# Reading a nanobody interface with an SCP2 domain

The starting design is a nanobody whose binding loops lie against a largely helical face of an SCP2 domain-containing protein from Candidatus Lokiarchaeota archaeon.

Target sequence: MKEAQKNTVLSLFTRSLEAIVERKRKNPNFMKKIKKLNVKLNIGLEIDKDEYIWFHFILNNGKVETDKGRLEENFDLVIMAVPEDLMFFTNGENSLFHMLFKKNKFGKRKLQIKKGSTGRNLKKLIKIPAILSLDNGKK

Starting nanobody: QVQLAESGGGLVQPGGSLRLSCSASGGIDGFPWLGWYRQAPGKQRELVASIFSVVYETTNYADSVKGRFTISRDNVEKRVYLEMNNLKPEDTAVYYCNARDFLGSYWGQGTQVTVSS

In silico complex, binder last:
């Protein structure tokens, strides 16, 4: 894959995650929840077997920032997925449970979790569907 | 609001062919995932074929249609197609176009395909 194609995929996913949060801002309960929440994620997209492109997602007291590249420090979790599988998670088609236990086209879990720079934070993992999925965090 | 329109359904004899077409009111360019579902009477809606076109095109097919059906995307005509060959009576169903992005899923009204002698 050429660099221009990689940048196109990264731009699509960063803009799309911002749009998801913006749609959810119409819900007062969501706004109440996220204004006290701090989450910093490195997100890897598996574009071919064992080949990843990276962006980061920051939620800081209600403000969303996303951009290409990895945060080198002060991130809570690393999550990795095939692009199609991540899209299906964010649009609410796949639950978090489905993503953690079903296999992707490369034989890996559809959502893989690695610890962040400050250690693994399972409480923040549970909140990822509420932030990033239109499914509003089905349990 | 995105509206999808299917066309190309009809009555055909076993062994025959049909080509379904689907368009979206703002074009299909904004949808990384496009698919065809079908629903036969008394059965649940099932995915028949899909195409994912973010980096490269990835197609998937239900086992019952592999080798007979082909999904394709035409960026010039801004349409998604389902080419159906060697049709069988069990392919009789309403076929629905489905477009998906990160914000939602959008459905057409469906087109009837009937395979009968």
């Amino acid at each position: 894959m050429k660099e221009a194609q990689k940048n196109t995929v990264l731009s699509l996913f960063t803009r799309s995650l911002e749009a998801i949060v913006e749609r959810k801002r119409k819900n007062p309960n969501f706004m109440k929840k996220i204004k006290k929440l701090n989450v910093k994620l490195n997100i890897g997209l598996e574009i071919d077997k064992d080949e990843y492109i990276w962006f980061h997602f920051i939620l800081n007291n209600g403000k969303v920032e996303t951009d290409k590249g990895r945060l080198e420090e002060n991130f809570d979790l690393v999550i990795m997925a095939v692009p199609e599988d991540l899209m299906f998670f964010t649009n609410g088609e796949n639950s978090l449970f489905h993503m953690l236990f079903k296999k992707n086209k490369f034989g890996k879990r559809k959502l893989q979790i690695k610890k962040g720079s400050t250690g693994r934070n399972l409480k923040k993992l549970i909140k990822i569907p509420a932030i990033l999925s239109l499914d509003n965090g089905k349990k | 609001q995105v509206q999808l329109a299917e066309s190309g359904g009809g009555l055909v004899q076993p062994g025959g062919s049909l080509r379904l077409s689907c368009s979206a009111s703002g074009g299909i360019d904004g949808f990384p995932w496009l698919g065809w579902y079908r629903q036969a009477p008394g059965k649940q809606r099932e995915l028949v074929a899909s195409i994912f076109s973010v980096v490269y095109e990835t197609t998937n097919y239900a086992d019952s249609v592999k080798g007979r059906f082909t999904i394709s995307r035409d960026n010039v005509e801004k349409r998604v197609y389902l080419e159906m060959n060697n049709l069988k009576p069990e392919d009789t169903a309403v076929y629905y176009c489905n477009a998906r992005d990160f914000l939602g899923s959008y459905w057409g009204q469906g087109t009837q395909v009937t395979v009968s002698s």

Numbering runs sequentially along each chain, not by an antibody scheme. All structures and effects on binding here are computed predictions, not measurements.

In the nanobody's CDR1, W33 hydrogen-bonds to target E84 and rests on target M87 and F88. In CDR2, F52 covers target P83, E84 and M87, while V54, V55 and Y56 reach the target's N-terminal region. In CDR3, F102 sits among target L12, F13, S16 and M87, and R100 forms a salt bridge with target E93. This design is the first baseline, the running best against which each mutant is compared.

## CDR1, CDR2 and the flank of CDR3

What happens when CDR2 takes F to H at position 52 and V to K at position 54? The pair is predicted to be neutral, and the baseline stays. H52 keeps target E84 but gives up P83 and M87, while K54 finds no lasting partner where valine lay against target V9 and L12. Those nonpolar contacts appear dispensable, although new contacts elsewhere may compensate.

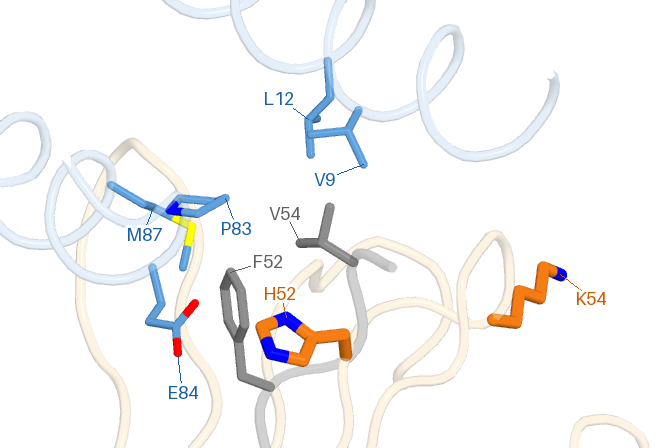
F to H at position 52 and V to K at position 54 near target V9, L12 and E84, with old side chains gray, new ones orange and target residues blue. Throughout, dashed lines are the polar contacts of just the one model drawn; the text follows the consensus of the predictions, so the two can differ.

How about F to L at position 52, with Y to F at position 106 in CDR3? This mutant scores about level and is not kept. Leucine, like histidine, holds only target E84, and neither ring at position 106 engages the target steadily. Position 52 does not seem to need an aromatic side chain.

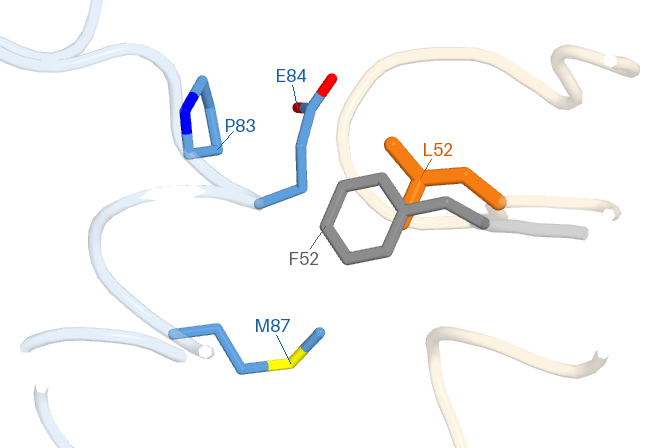
F to L at position 52, beside target P83, E84 and M87.

What follows from P to Y at position 32 and W to I at position 33 in CDR1? Together they are predicted to impair binding and are dropped. P32 lay against target M87, and W33 supplied both a broad ring and a hydrogen bond to target E84. Isoleucine offers neither, a plausible cause, but the mutant cannot be placed reliably and tyrosine may share the blame.

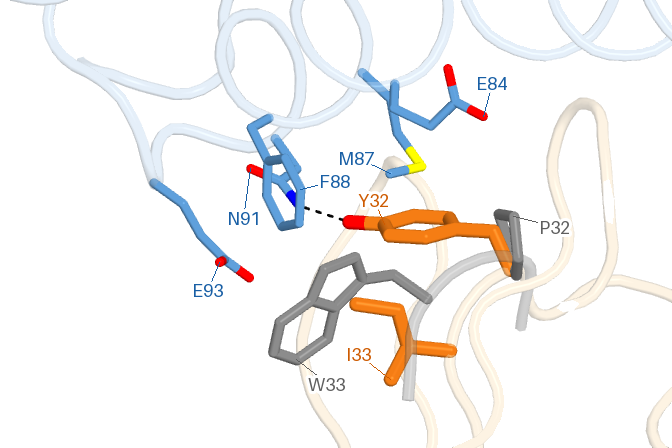
W to I at position 33 and P to Y at position 32, near target E84, M87 and F88.

What does L to G at position 103 in CDR3 do? It is predicted to be neutral, so leucine stays. Leucine rested on target A19 and I20, with a backbone hydrogen bond to target R23, whereas glycine only grazes target R23, N91 and L134. The contacts do not explain why this loss costs so little.

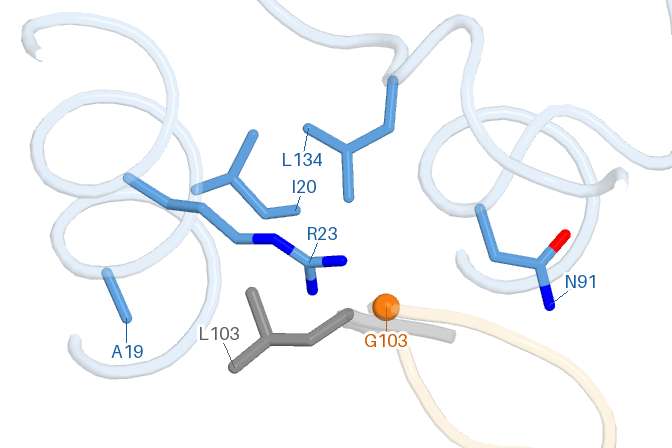
L to G at position 103, near target A19, I20 and R23.

How do P to L at position 32 and F to M at position 52 fare? Predicted binding is essentially unchanged, and neither is carried forward. L32 adds target L12 to the contact with M87, while M52 retains only target E84. Proline is evidently replaceable, which hints, without proving it, that W33 is the more sensitive CDR1 residue.

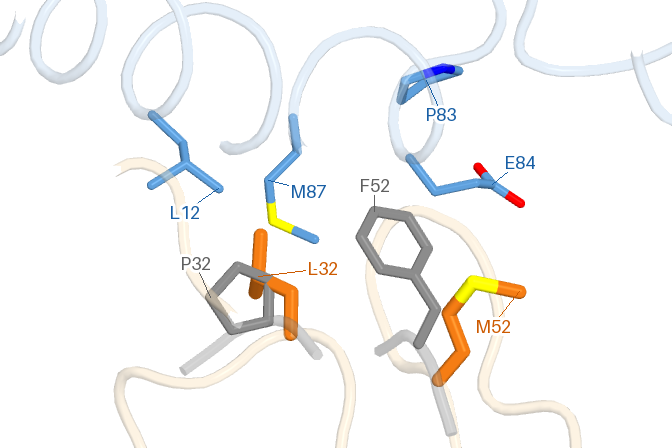
F to M at position 52 and P to L at position 32, with target L12, P83, E84 and M87.

Does V to E at position 55 in CDR2 change anything? The substitution is predicted to be neutral, leaving the baseline in place. Valine touched target M1; glutamate lies along target Q5 and T8 and makes a backbone hydrogen bond to Q5. This looks like an even trade.

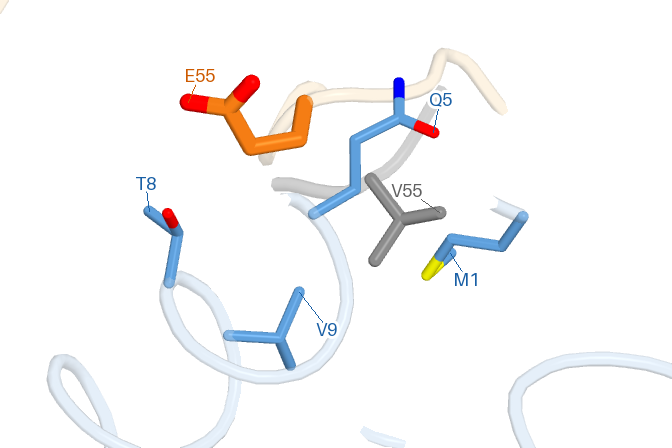
V to E at position 55, near target M1, Q5 and T8.

And Y to L at position 106? Modelled binding again holds steady, and tyrosine remains. Neither side chain has a persistent target contact, which fits the tolerance of both phenylalanine and leucine here.

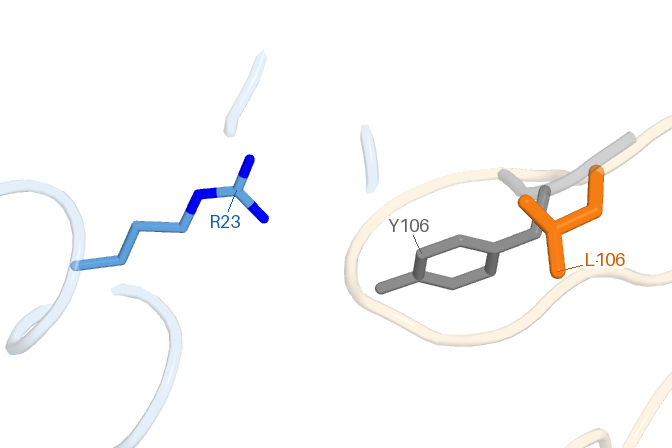
Y to L at position 106, with target R23.

## The middle of CDR3, between the target helices

What comes of V to W at position 54 with F to I at position 102? The combination is predicted to destabilize the complex and is discarded. V54 lay on target V9 and L12, and F102 spanned target L12, F13, S16 and M87. With no trustworthy pose for the mutant, either the bulk of tryptophan or the shorter, branched shape of isoleucine could be responsible.

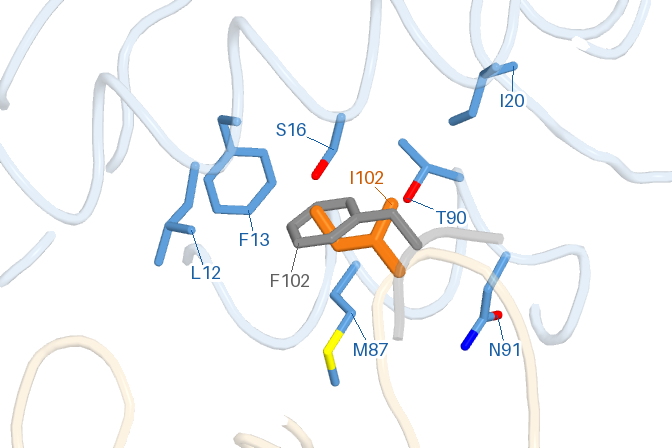
F to I at position 102, among target L12, F13, S16 and M87.

What if F to Y at position 102 accompanies L to G at position 103? This mutant is inferior by the score, and the baseline stands. Its placement is uncertain, but glycine alone was neutral, so suspicion falls on tyrosine, by itself or in combination. Its hydroxyl may fit poorly in the mostly nonpolar site around target L12, F13 and M87.

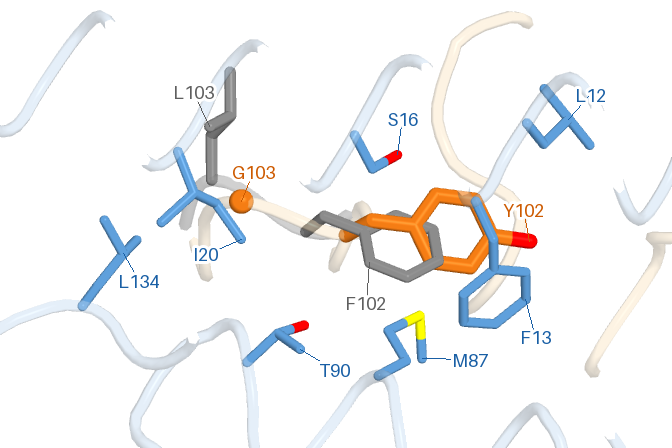
F to Y at position 102 and L to G at position 103, near target F13, S16, I20 and M87.

How does V to T at position 54 pair with F to I at position 102? The result is predicted to be deleterious, and neither substitution is kept. Again no dependable pose emerges. Threonine is close to valine in size, and even lysine was tolerated there, so losing the ring against target L12, F13 and M87 to isoleucine is the likelier cause, though it is never tested alone.

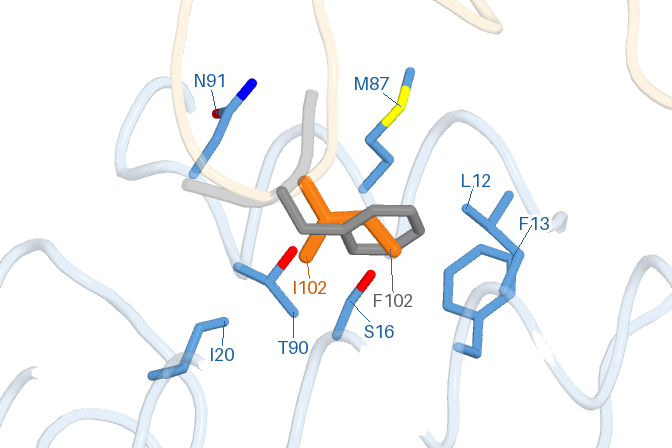
F to I at position 102, with target L12, F13, M87 and T90.

## CDR3 and the polar residues around it

What is the effect of R to M at position 100 and S to N at position 105? They are predicted to improve binding, and this mutant becomes the baseline. M100 gives up the salt bridge to target E93 but lies against both that residue and target F88. N105 hydrogen-bonds to and rests against target E93, which serine scarcely reached. Asparagine may take over arginine's polar role, but the credit belongs to the pair.

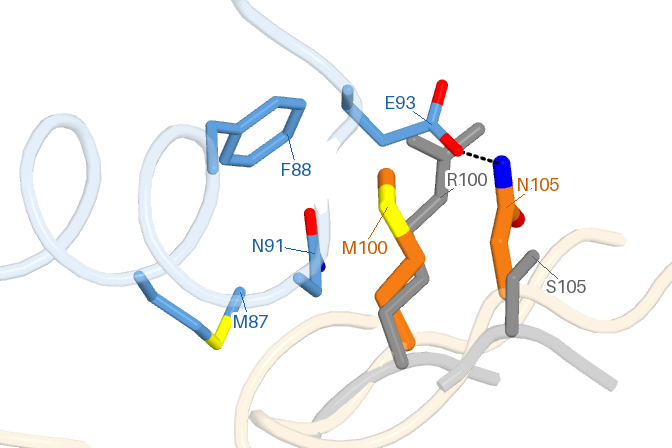
R to M at position 100 and S to N at position 105, near target F88, N91 and E93.

Where do F to H at position 102 and L to D at position 103 lead? They are predicted to be strongly deleterious and are rejected. In the baseline, F102 sits between the helices and L103 lies on target A19, I20, R23 and L134. The mutant has no reliable pose, but burying polar and charged groups on these largely nonpolar surfaces is probably costly.

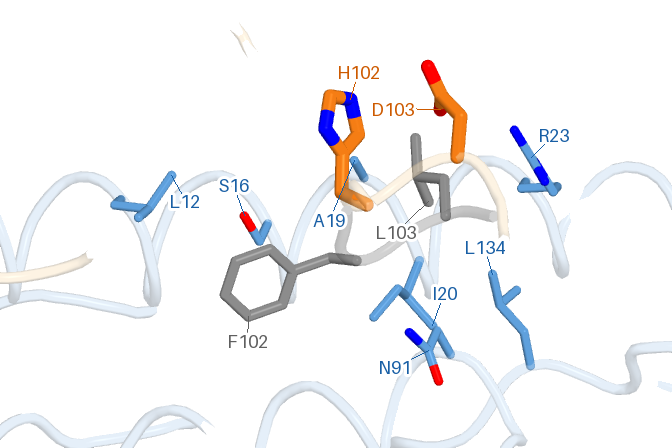
F to H at position 102 and L to D at position 103, laid onto the earlier design's pose near target L12, S16, I20 and R23.

What about F to M at position 102 and L to V at position 103? This pair is predicted to be neutral and is not adopted. M102 keeps the ring's partners, target L12, F13, S16 and M87, and shows backbone hydrogen bonds to target T90 and N91. V103 loses target A19 and the hydrogen bond to R23 but still touches target I20, R23 and L134. Flexible, nonpolar methionine may adapt to this site in a way that branched isoleucine cannot.

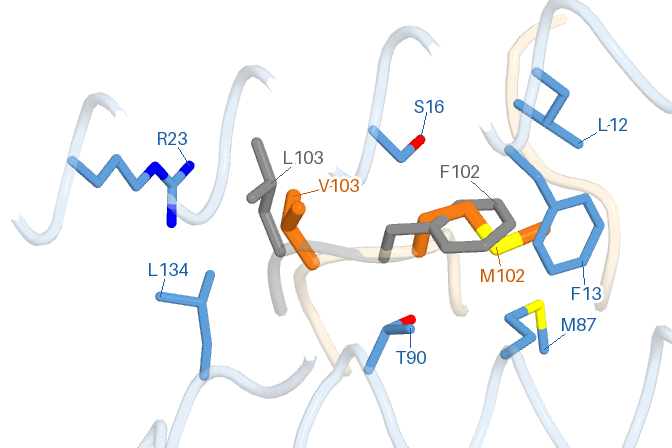
F to M at position 102 and L to V at position 103, with target F13, R23, M87 and L134.

How does the baseline respond to M to N at position 100? The substitution is predicted to stabilize the complex and is carried forward. Asparagine stays against target F88 and exchanges contact with target E93 for a hydrogen bond to target N91. The nanobody's G104 also gains a backbone hydrogen bond to that residue, and CDR2 contacts shift. A short amide seems to suit this polar spot better than a long side chain.

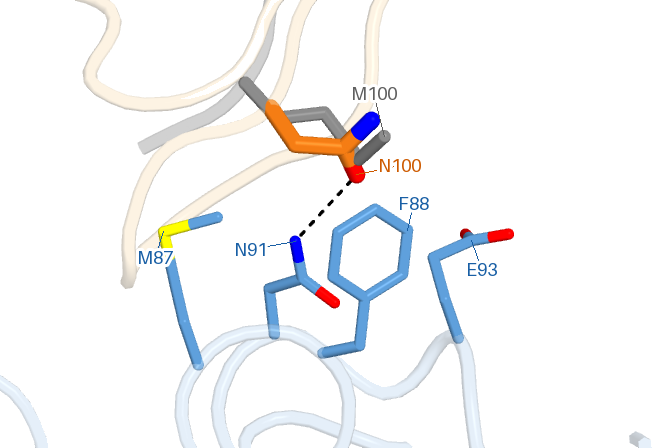
M to N at position 100, near target F88, N91 and E93.

What results from V to P at position 55 with F to M at position 102? The mutant is superior by the score and becomes the baseline. P55 meets target M1 and I47, whereas valine had come to lie on target Q5 and T8. M102 loses target L12, keeps F13, S16, M87 and the backbone hydrogen bond to T90, and adds packing against T90 and a backbone-to-backbone hydrogen bond with target N91. Methionine was part of a neutral pair earlier, so the gain could come from proline, the changed surroundings or the combination.

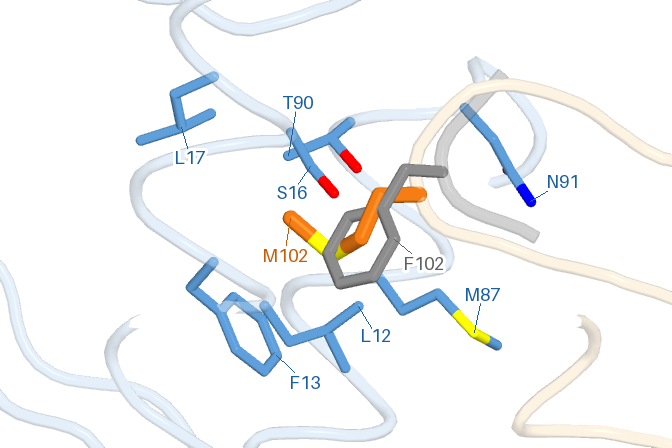
F to M at position 102, among target F13, S16, M87, T90 and N91.

What do D to N at position 101 and G to D at position 104 bring? They are predicted to be beneficial, and both are kept. Each position retains its backbone hydrogen bond to target N91, while D104 adds a salt bridge with target R23 and the nanobody's L103 gains contact with target S16 and R23. Moving the loop's negative charge next to the arginine is a reasonable explanation, although neither substitution is tested separately.

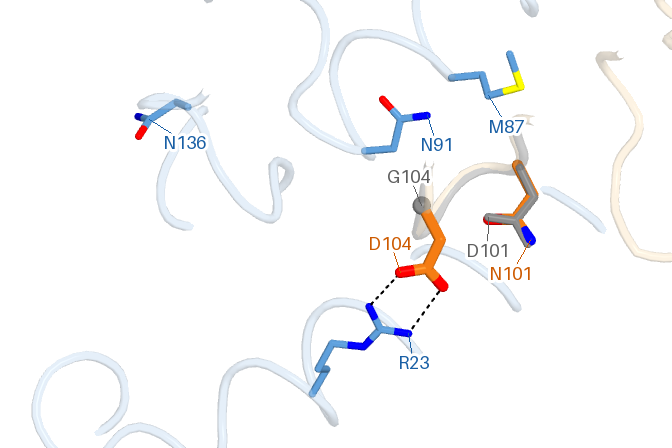
G to D at position 104 and D to N at position 101, near target R23 and N91.

## The whole interface

This last mutant is the best design overall, far superior to the start by the score, and its interface is modelled with confidence. It carries P55, N100, N101, M102, D104 and N105.

Final nanobody: QVQLAESGGGLVQPGGSLRLSCSASGGIDGFPWLGWYRQAPGKQRELVASIFSVPYETTNYADSVKGRFTISRDNVEKRVYLEMNNLKPEDTAVYYCNANNMLDNYWGQGTQVTVSS

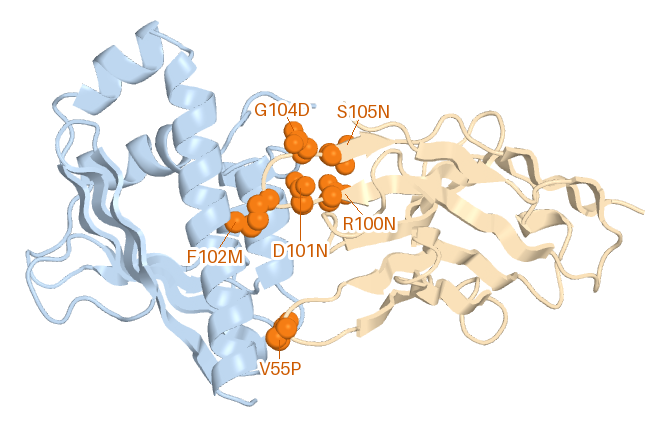
The final complex, with the target pale blue, the nanobody pale orange and side chains that differ from the start as orange spheres.

The predictions favor a binder with a nonpolar anchor surrounded by well-placed polar groups. Position 102 suits phenylalanine or methionine against target F13, S16 and M87. Around it, the favored CDR3 has asparagine at 100 and backbone hydrogen bonds converging on target N91, aspartate at 104 facing target R23 alongside asparagine at 101, and asparagine at 105 beside target E93. In CDR1, tryptophan at 33 is worth keeping over target E84, M87 and F88.

Binder positions 52, 55 and 106 are more permissive, with proline at 55 part of a favored pair, and position 103 tolerates smaller uncharged residues. The choices to avoid, each seen only in paired substitutions, are isoleucine, tyrosine or histidine at 102, aspartate at 103, and tyrosine at 32 with isoleucine at 33.